The target is a bacterial YqcC-like domain-containing protein.

Target sequence: MSIEKQILYKLQLIEATMKTVGTWKDYPPKPEAFESSEPFCINTMSADEWLQWVLIPRMRALIEKKASLPTAFSIAPYFEEVYKEEIERLLPLLEHLRALDSLFTQDA

Starting antibody Fv, numbered sequentially along each chain: VH: QVQLVQSGAEVKKPGASVKVSCKAFGYTYTDNLIHWVRQAPGQGLEWVGWIQAKSGDTNYAQKFQGRVTMTRDTSISTAYMELSRLRSDDTAVYYCARETPSWPEPTGLDYWGQGTMVTVSS VL: DIQMTQSPSSVSASVGDRVTIACRASQSVYTMFNWYQQRPGKAPQLLIYAADKLQSGVPSRFSGSGSGTDFTLTINSLQPEDFATYYCQQSVRNPYTFGGGTKLEIK

All structures are modeled, and the effects on binding are estimates that no experiment has tested.

VL M32L, in CDR-L1, is predicted to strengthen binding and becomes the reference. Methionine lies against target P57, R58 and A61, whereas leucine reaches only P57. VH P106 gains contact with target R58, but hydrogen bonds from VL T31 to target R58 and from the VL S91 backbone to target K65 are lost. The contacts do not readily explain the gain.

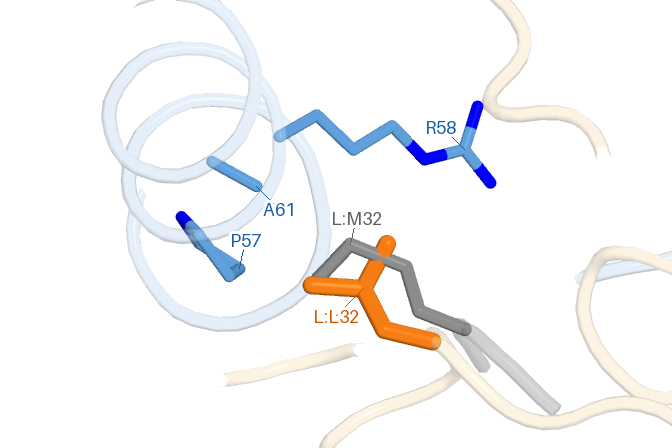
VL M32L beside target P57, R58 and A61, with the old side chain gray, the new one orange and target residues blue. In every panel, a dashed line is a polar contact in that particular model; only those that persist from model to model count as bonds in the text.

VH D57F + VL T31A scores below the reference and is not kept. The new residues, in CDR-H2 and CDR-L1, still touch target K66 and F34 respectively, while VH P106 loses contact with target R58. Removing a negative charge beside the lysine may matter, but the two mutations cannot be separated here.

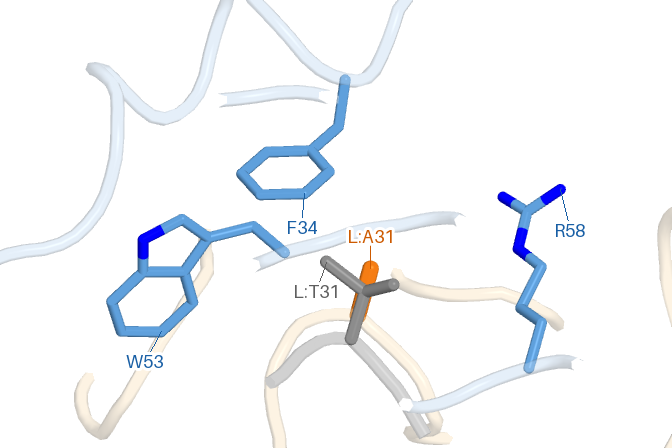
VL T31A with target F34, W53 and R58.

VL D52S, in CDR-L2, is expected to enhance affinity and is carried forward. The aspartate sits close to target E35, which is also negative, while neutral serine rests against that glutamate. Relief of charge repulsion probably outweighs the loss of a hydrogen bond from VL K53 to the backbone of target F34.

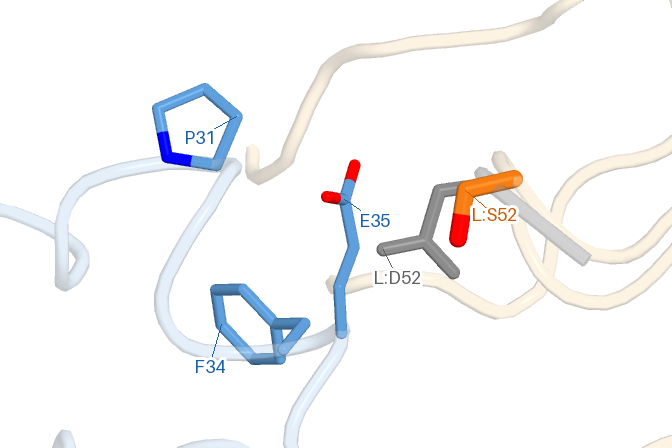
VL D52S with target P31, F34 and E35.

With VL L32R, the Fv is far less likely to bind, by the model, so leucine stays. Leucine contacts target P57, but the arginine variant cannot be placed reliably on the target. A positive charge is plausibly a poor match for a site bordered by nonpolar target P57 and A61 and positive R58.

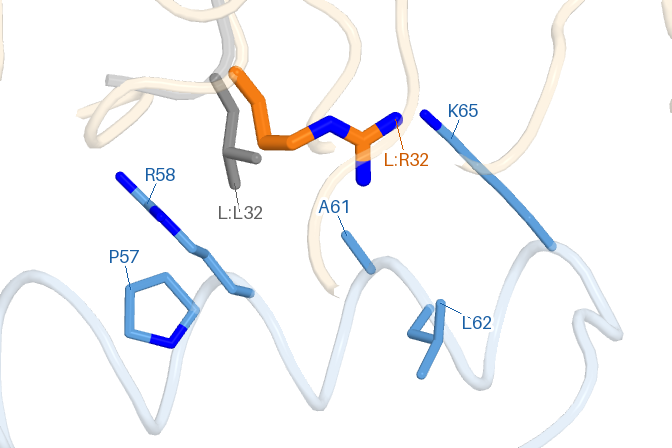
VL L32R laid onto the reference pose, with target P57, R58, A61, L62 and K65.

VH D57Q is far inferior by the score and is dropped. Glutamine lies against target K66 just as aspartate does, though VH P106 again loses target R58. Both replacements at VH 57 remove its negative charge, which suggests that attraction to the lysine helps even without a salt bridge. The contacts do not explain why this variant falls further than the phenylalanine double mutant.

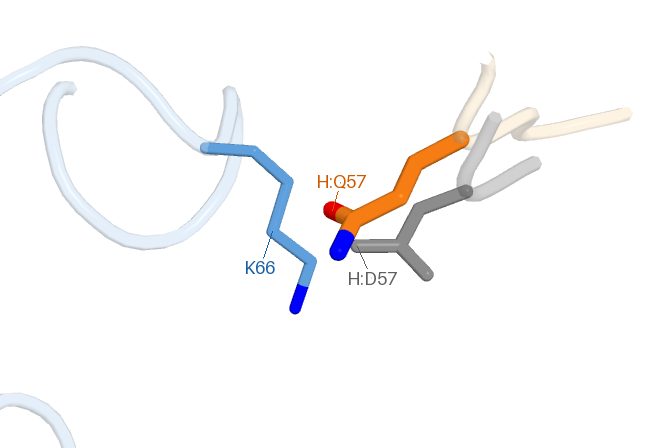
VH D57Q next to target K66.

VL S28T, in CDR-L1, scores about level with the reference, which stays unchanged. Serine only grazes target W53, and threonine, with its extra methyl group, makes fuller contact. That added contact appears to be worth little.

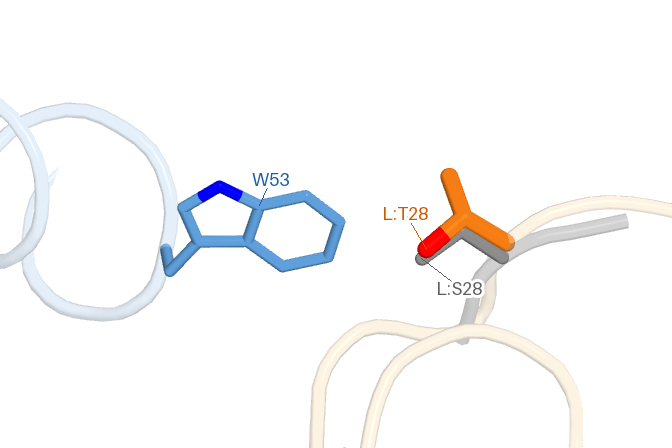
VL S28T next to target W53.

VH P106E, in CDR-H3, is predicted to weaken binding and is not adopted. Proline rests against target R58, whereas glutamate forms a salt bridge with target K65. The new ion pair may not repay the loss of the proline ring, which restricts the backbone and could help shape the loop.

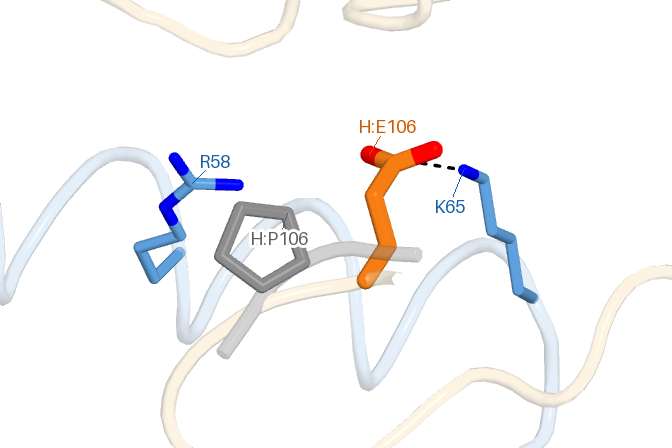
VH P106E with target R58 and K65.

VH Q52K, in CDR-H2, scores far below the reference and is discarded. Glutamine lies along target K66 and hydrogen-bonds to its backbone. Lysine finds no consistent contact, and the Fv adopts a different pose. Losing that bond while bringing a positive charge toward a target lysine is a likely cause.

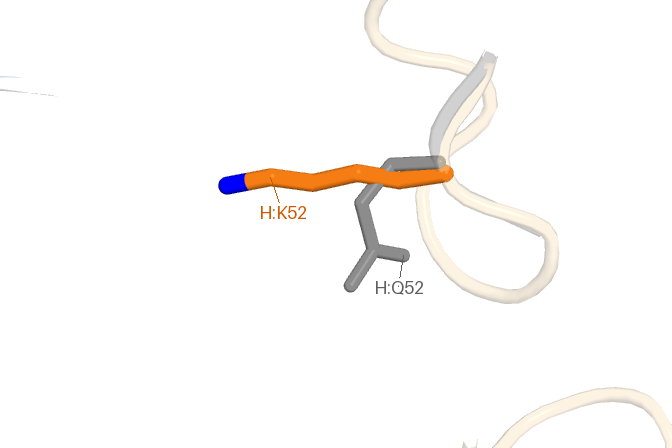
VH Q52K, with the old binder laid onto the new pose and no target residue near enough to draw.

VH W103I, in CDR-H3, is expected to reduce affinity sharply, and the reference stands. Tryptophan spans a largely hydrophobic patch of target L55, R58, M59, L62, P70 and F73, of which isoleucine reaches only R58, M59 and L62. The salt bridge from VH E105 to target R58 disappears, as does the hydrogen bond from VL S67 to the target P29 backbone. New hydrogen bonds, from the isoleucine backbone to target R58 and from VL S91 and Y96 to target K65, apparently cannot replace the broad indole ring.

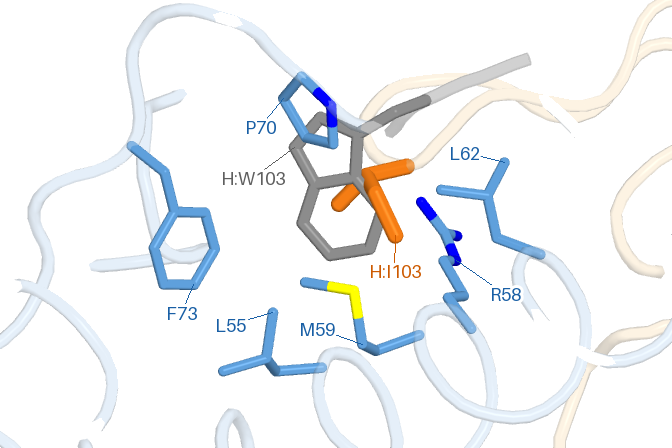
VH W103I with target L55, R58, M59, L62, P70 and F73.

VH Y29F + VH W103F is inferior by the score and is set aside. VH 29, in CDR-H1, has no persistent target contact with either residue. Phenylalanine at VH 103 covers most of the tryptophan's patch but misses target P70, and VL N94 loses its backbone hydrogen bond to target E64. The milder drop than with isoleucine fits a preference for a large aromatic ring, although the share due to VH Y29F is unknown.

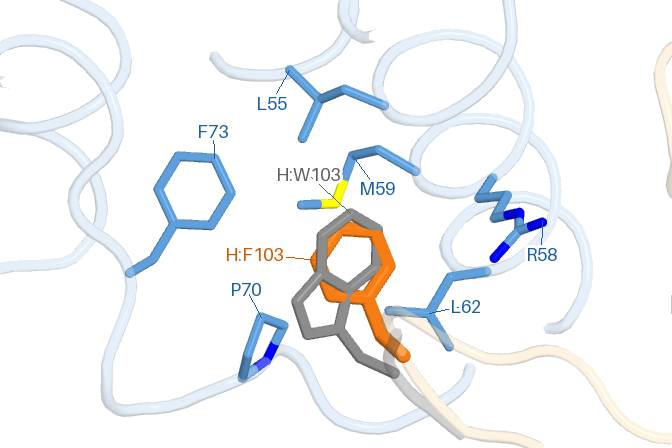
VH W103F with target L55, R58, M59, L62, P70 and F73.

VH L33Q, in CDR-H1, makes binding much less likely, by the model, and is not kept. Leucine lies against target K65, while glutamine hydrogen-bonds to that residue's backbone. Packing of VH Q52 against target K66 and of VH P106 against target R58 is also lost. Much of a lysine side chain is hydrocarbon, which may be why a nonpolar neighbor suits it.

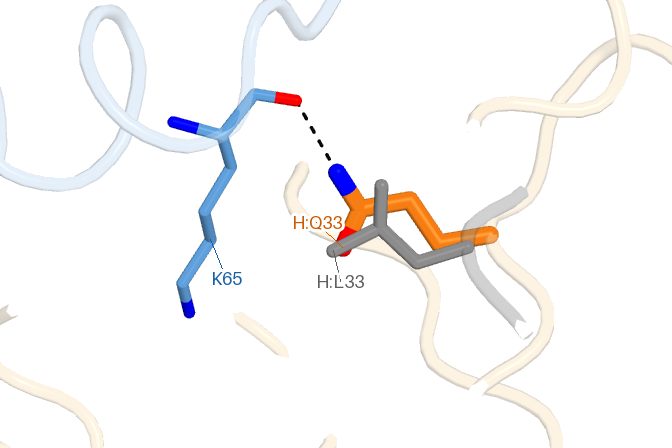
VH L33Q beside target K65.

For VL K53N, in CDR-L2, the prediction is much weaker binding, so lysine is retained. It only brushes target F34 and E35, and asparagine makes no stable contact. Such slight contacts do not explain so large a drop, though longer-range attraction between the lysine and target E35 could contribute.

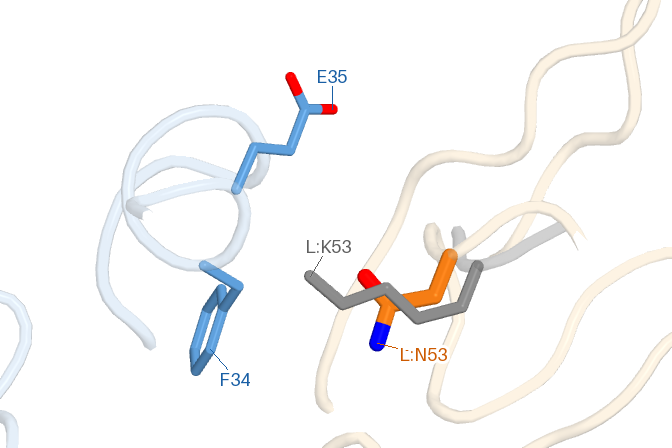
VL K53N with target F34 and E35.

VH P104D + VL L32F is superior by the score and becomes the reference. Phenylalanine extends leucine's contact with target P57 to R58 and A61. In CDR-H3, aspartate keeps the backbone hydrogen bond that proline makes to target R58 and adds a negative charge nearby. Hydrogen bonds appear from the VH W103 backbone to target R58, from VL S52 to target E35 and from the VL S91 backbone to target K65. In exchange, target R58 loses its salt bridge with VH E105 and close contact with VH P106, and VH E99 no longer nestles against target K65. Either mutation, or both, could account for the gain.

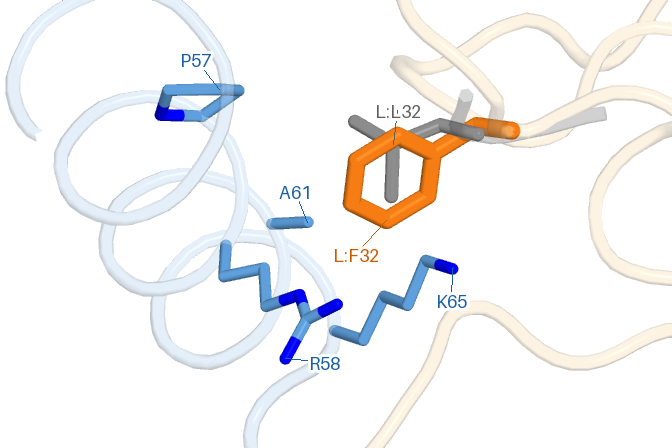
VL L32F with target P57, R58, A61 and K65.

VH L33Y scores far below the new reference and is dropped. Tyrosine keeps leucine's contact with target K65 and hydrogen-bonds to the target backbone at K65, K66 and A67, while VL R93 and N94 gain contacts with target E64. However, VH Q52 and P101 lose their packing against target K66 and A67, respectively. As with glutamine here, the added polar bonds seem to come at the expense of the neighbors' fit.

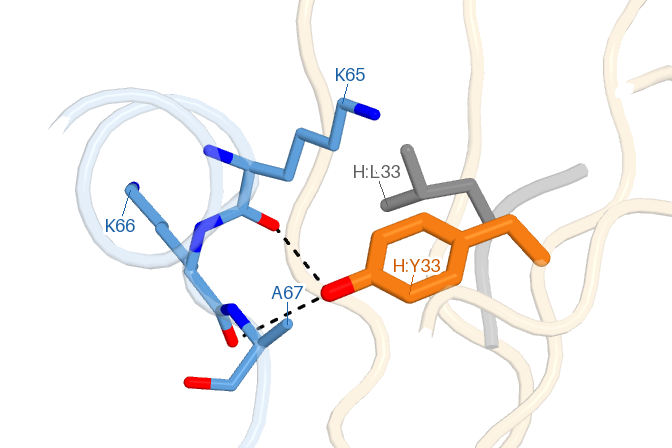
VH L33Y with target K65, K66 and A67.

VH P106Y is expected to reduce affinity greatly, so proline stays. Proline now only skims target R58, and tyrosine touches target K65 just as lightly. VH E99 regains close contact with that lysine, but VH W103 loses target L55 and VH D104 loses its backbone bond to target R58. Together with the glutamate variant, this suggests that proline serves mainly to hold CDR-H3 in shape.

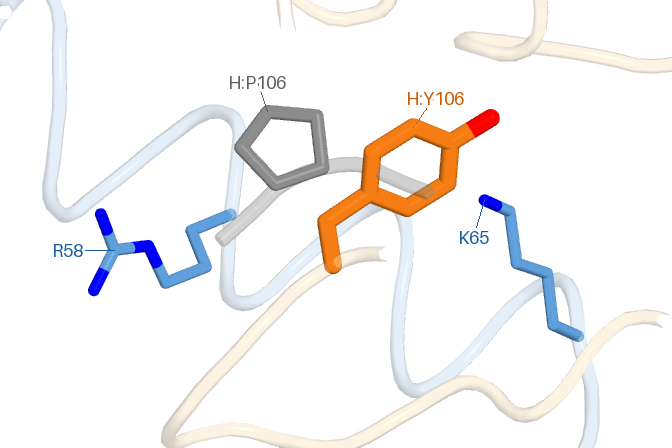
VH P106Y with target R58 and K65.

The CDR-H2 variant VH W50Q is less likely to bind, by the model, and is not adopted. Tryptophan's packing against target K65 gives way to a hydrogen bond with that residue's backbone. VH N59 gains a bond to the target E64 backbone, but VH Q52 loses both its bond and its packing at target K66. The ring probably shelters the lysine and supports the neighboring contacts better than an amide can.

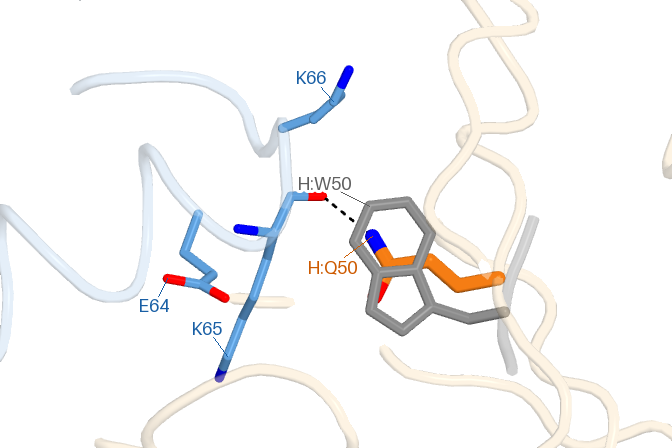
VH W50Q with target E64, K65 and K66.

VH W103E is far inferior by the score and is discarded. Tryptophan covers the hydrophobic patch and bonds through its backbone to target R58, whereas the glutamate variant yields no dependable pose from which to read contacts. Losing the ring and placing a charge among nonpolar side chains are both likely to be costly, despite the nearby arginine.

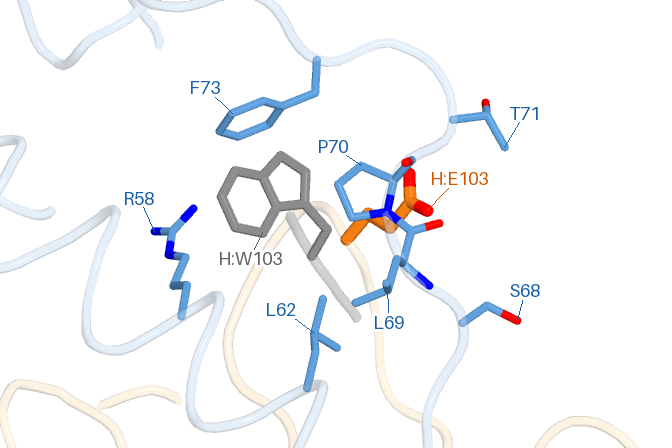
VH W103E laid onto the reference pose, with target residues including R58, L62, P70 and F73.

VL Y96W, in CDR-L3, is predicted to weaken binding, leaving the reference unchanged. Tyrosine both lies against target K65 and hydrogen-bonds to it, while tryptophan hardly reaches it. The VL S91 backbone also loses its bond to that lysine, although VH E99 gains packing there. The bulkier ring, lacking a hydroxyl, seems less able to hold the lysine in place.

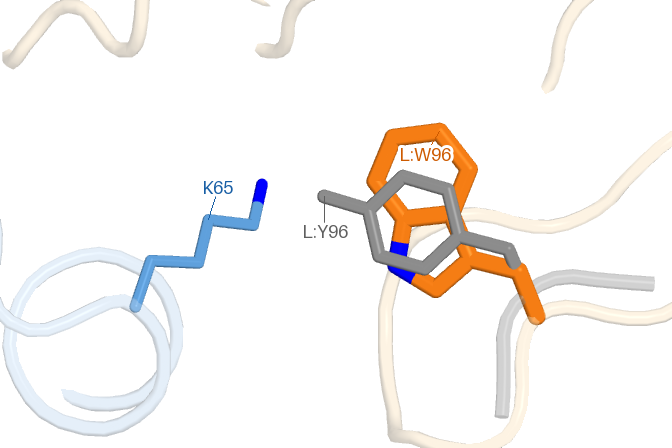
VL Y96W beside target K65.

The best design overall carries VH P104D + VL M32F + VL D52S relative to the start, with VL 32 passing through leucine on the way. It scores far above the starting Fv, and its interface is modeled with confidence.

Final sequence: VH: QVQLVQSGAEVKKPGASVKVSCKAFGYTYTDNLIHWVRQAPGQGLEWVGWIQAKSGDTNYAQKFQGRVTMTRDTSISTAYMELSRLRSDDTAVYYCARETPSWDEPTGLDYWGQGTMVTVSS VL: DIQMTQSPSSVSASVGDRVTIACRASQSVYTFFNWYQQRPGKAPQLLIYAASKLQSGVPSRFSGSGSGTDFTLTINSLQPEDFATYYCQQSVRNPYTFGGGTKLEIK

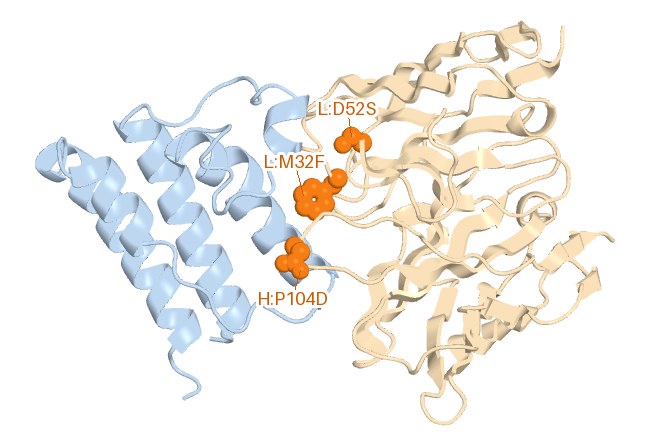
The final complex, with the target pale blue, the binder pale orange and side chains that differ from the start as orange spheres.

The predictions favor a binder that covers the target's hydrophobic patch and surrounds target K65. The patch around target L55, M59, L62, P70 and F73 calls for a large aromatic residue at VH 103, with tryptophan the best of those tried, and proline at VH 106 probably supports that loop. Target K65 is best served by nonpolar contact from VH L33, W50 and P101, a salt bridge from VH E99, and hydrogen bonds from VL Y96 and the VL S91 backbone. Beside target K66, the preference is for glutamine at VH 52 and negatively charged aspartate at VH 57.

Near target P57, the predictions favor a hydrophobic residue at VL 32, with phenylalanine supported only in combination with VH D104. Near target E35, they favor small, neutral serine at VL 52 and lysine at VL 53. They argue against placing like charges together, putting a charge at VH 103 or VL 32, shrinking VH W103, and giving up packing around target K65 and K66 for new hydrogen bonds.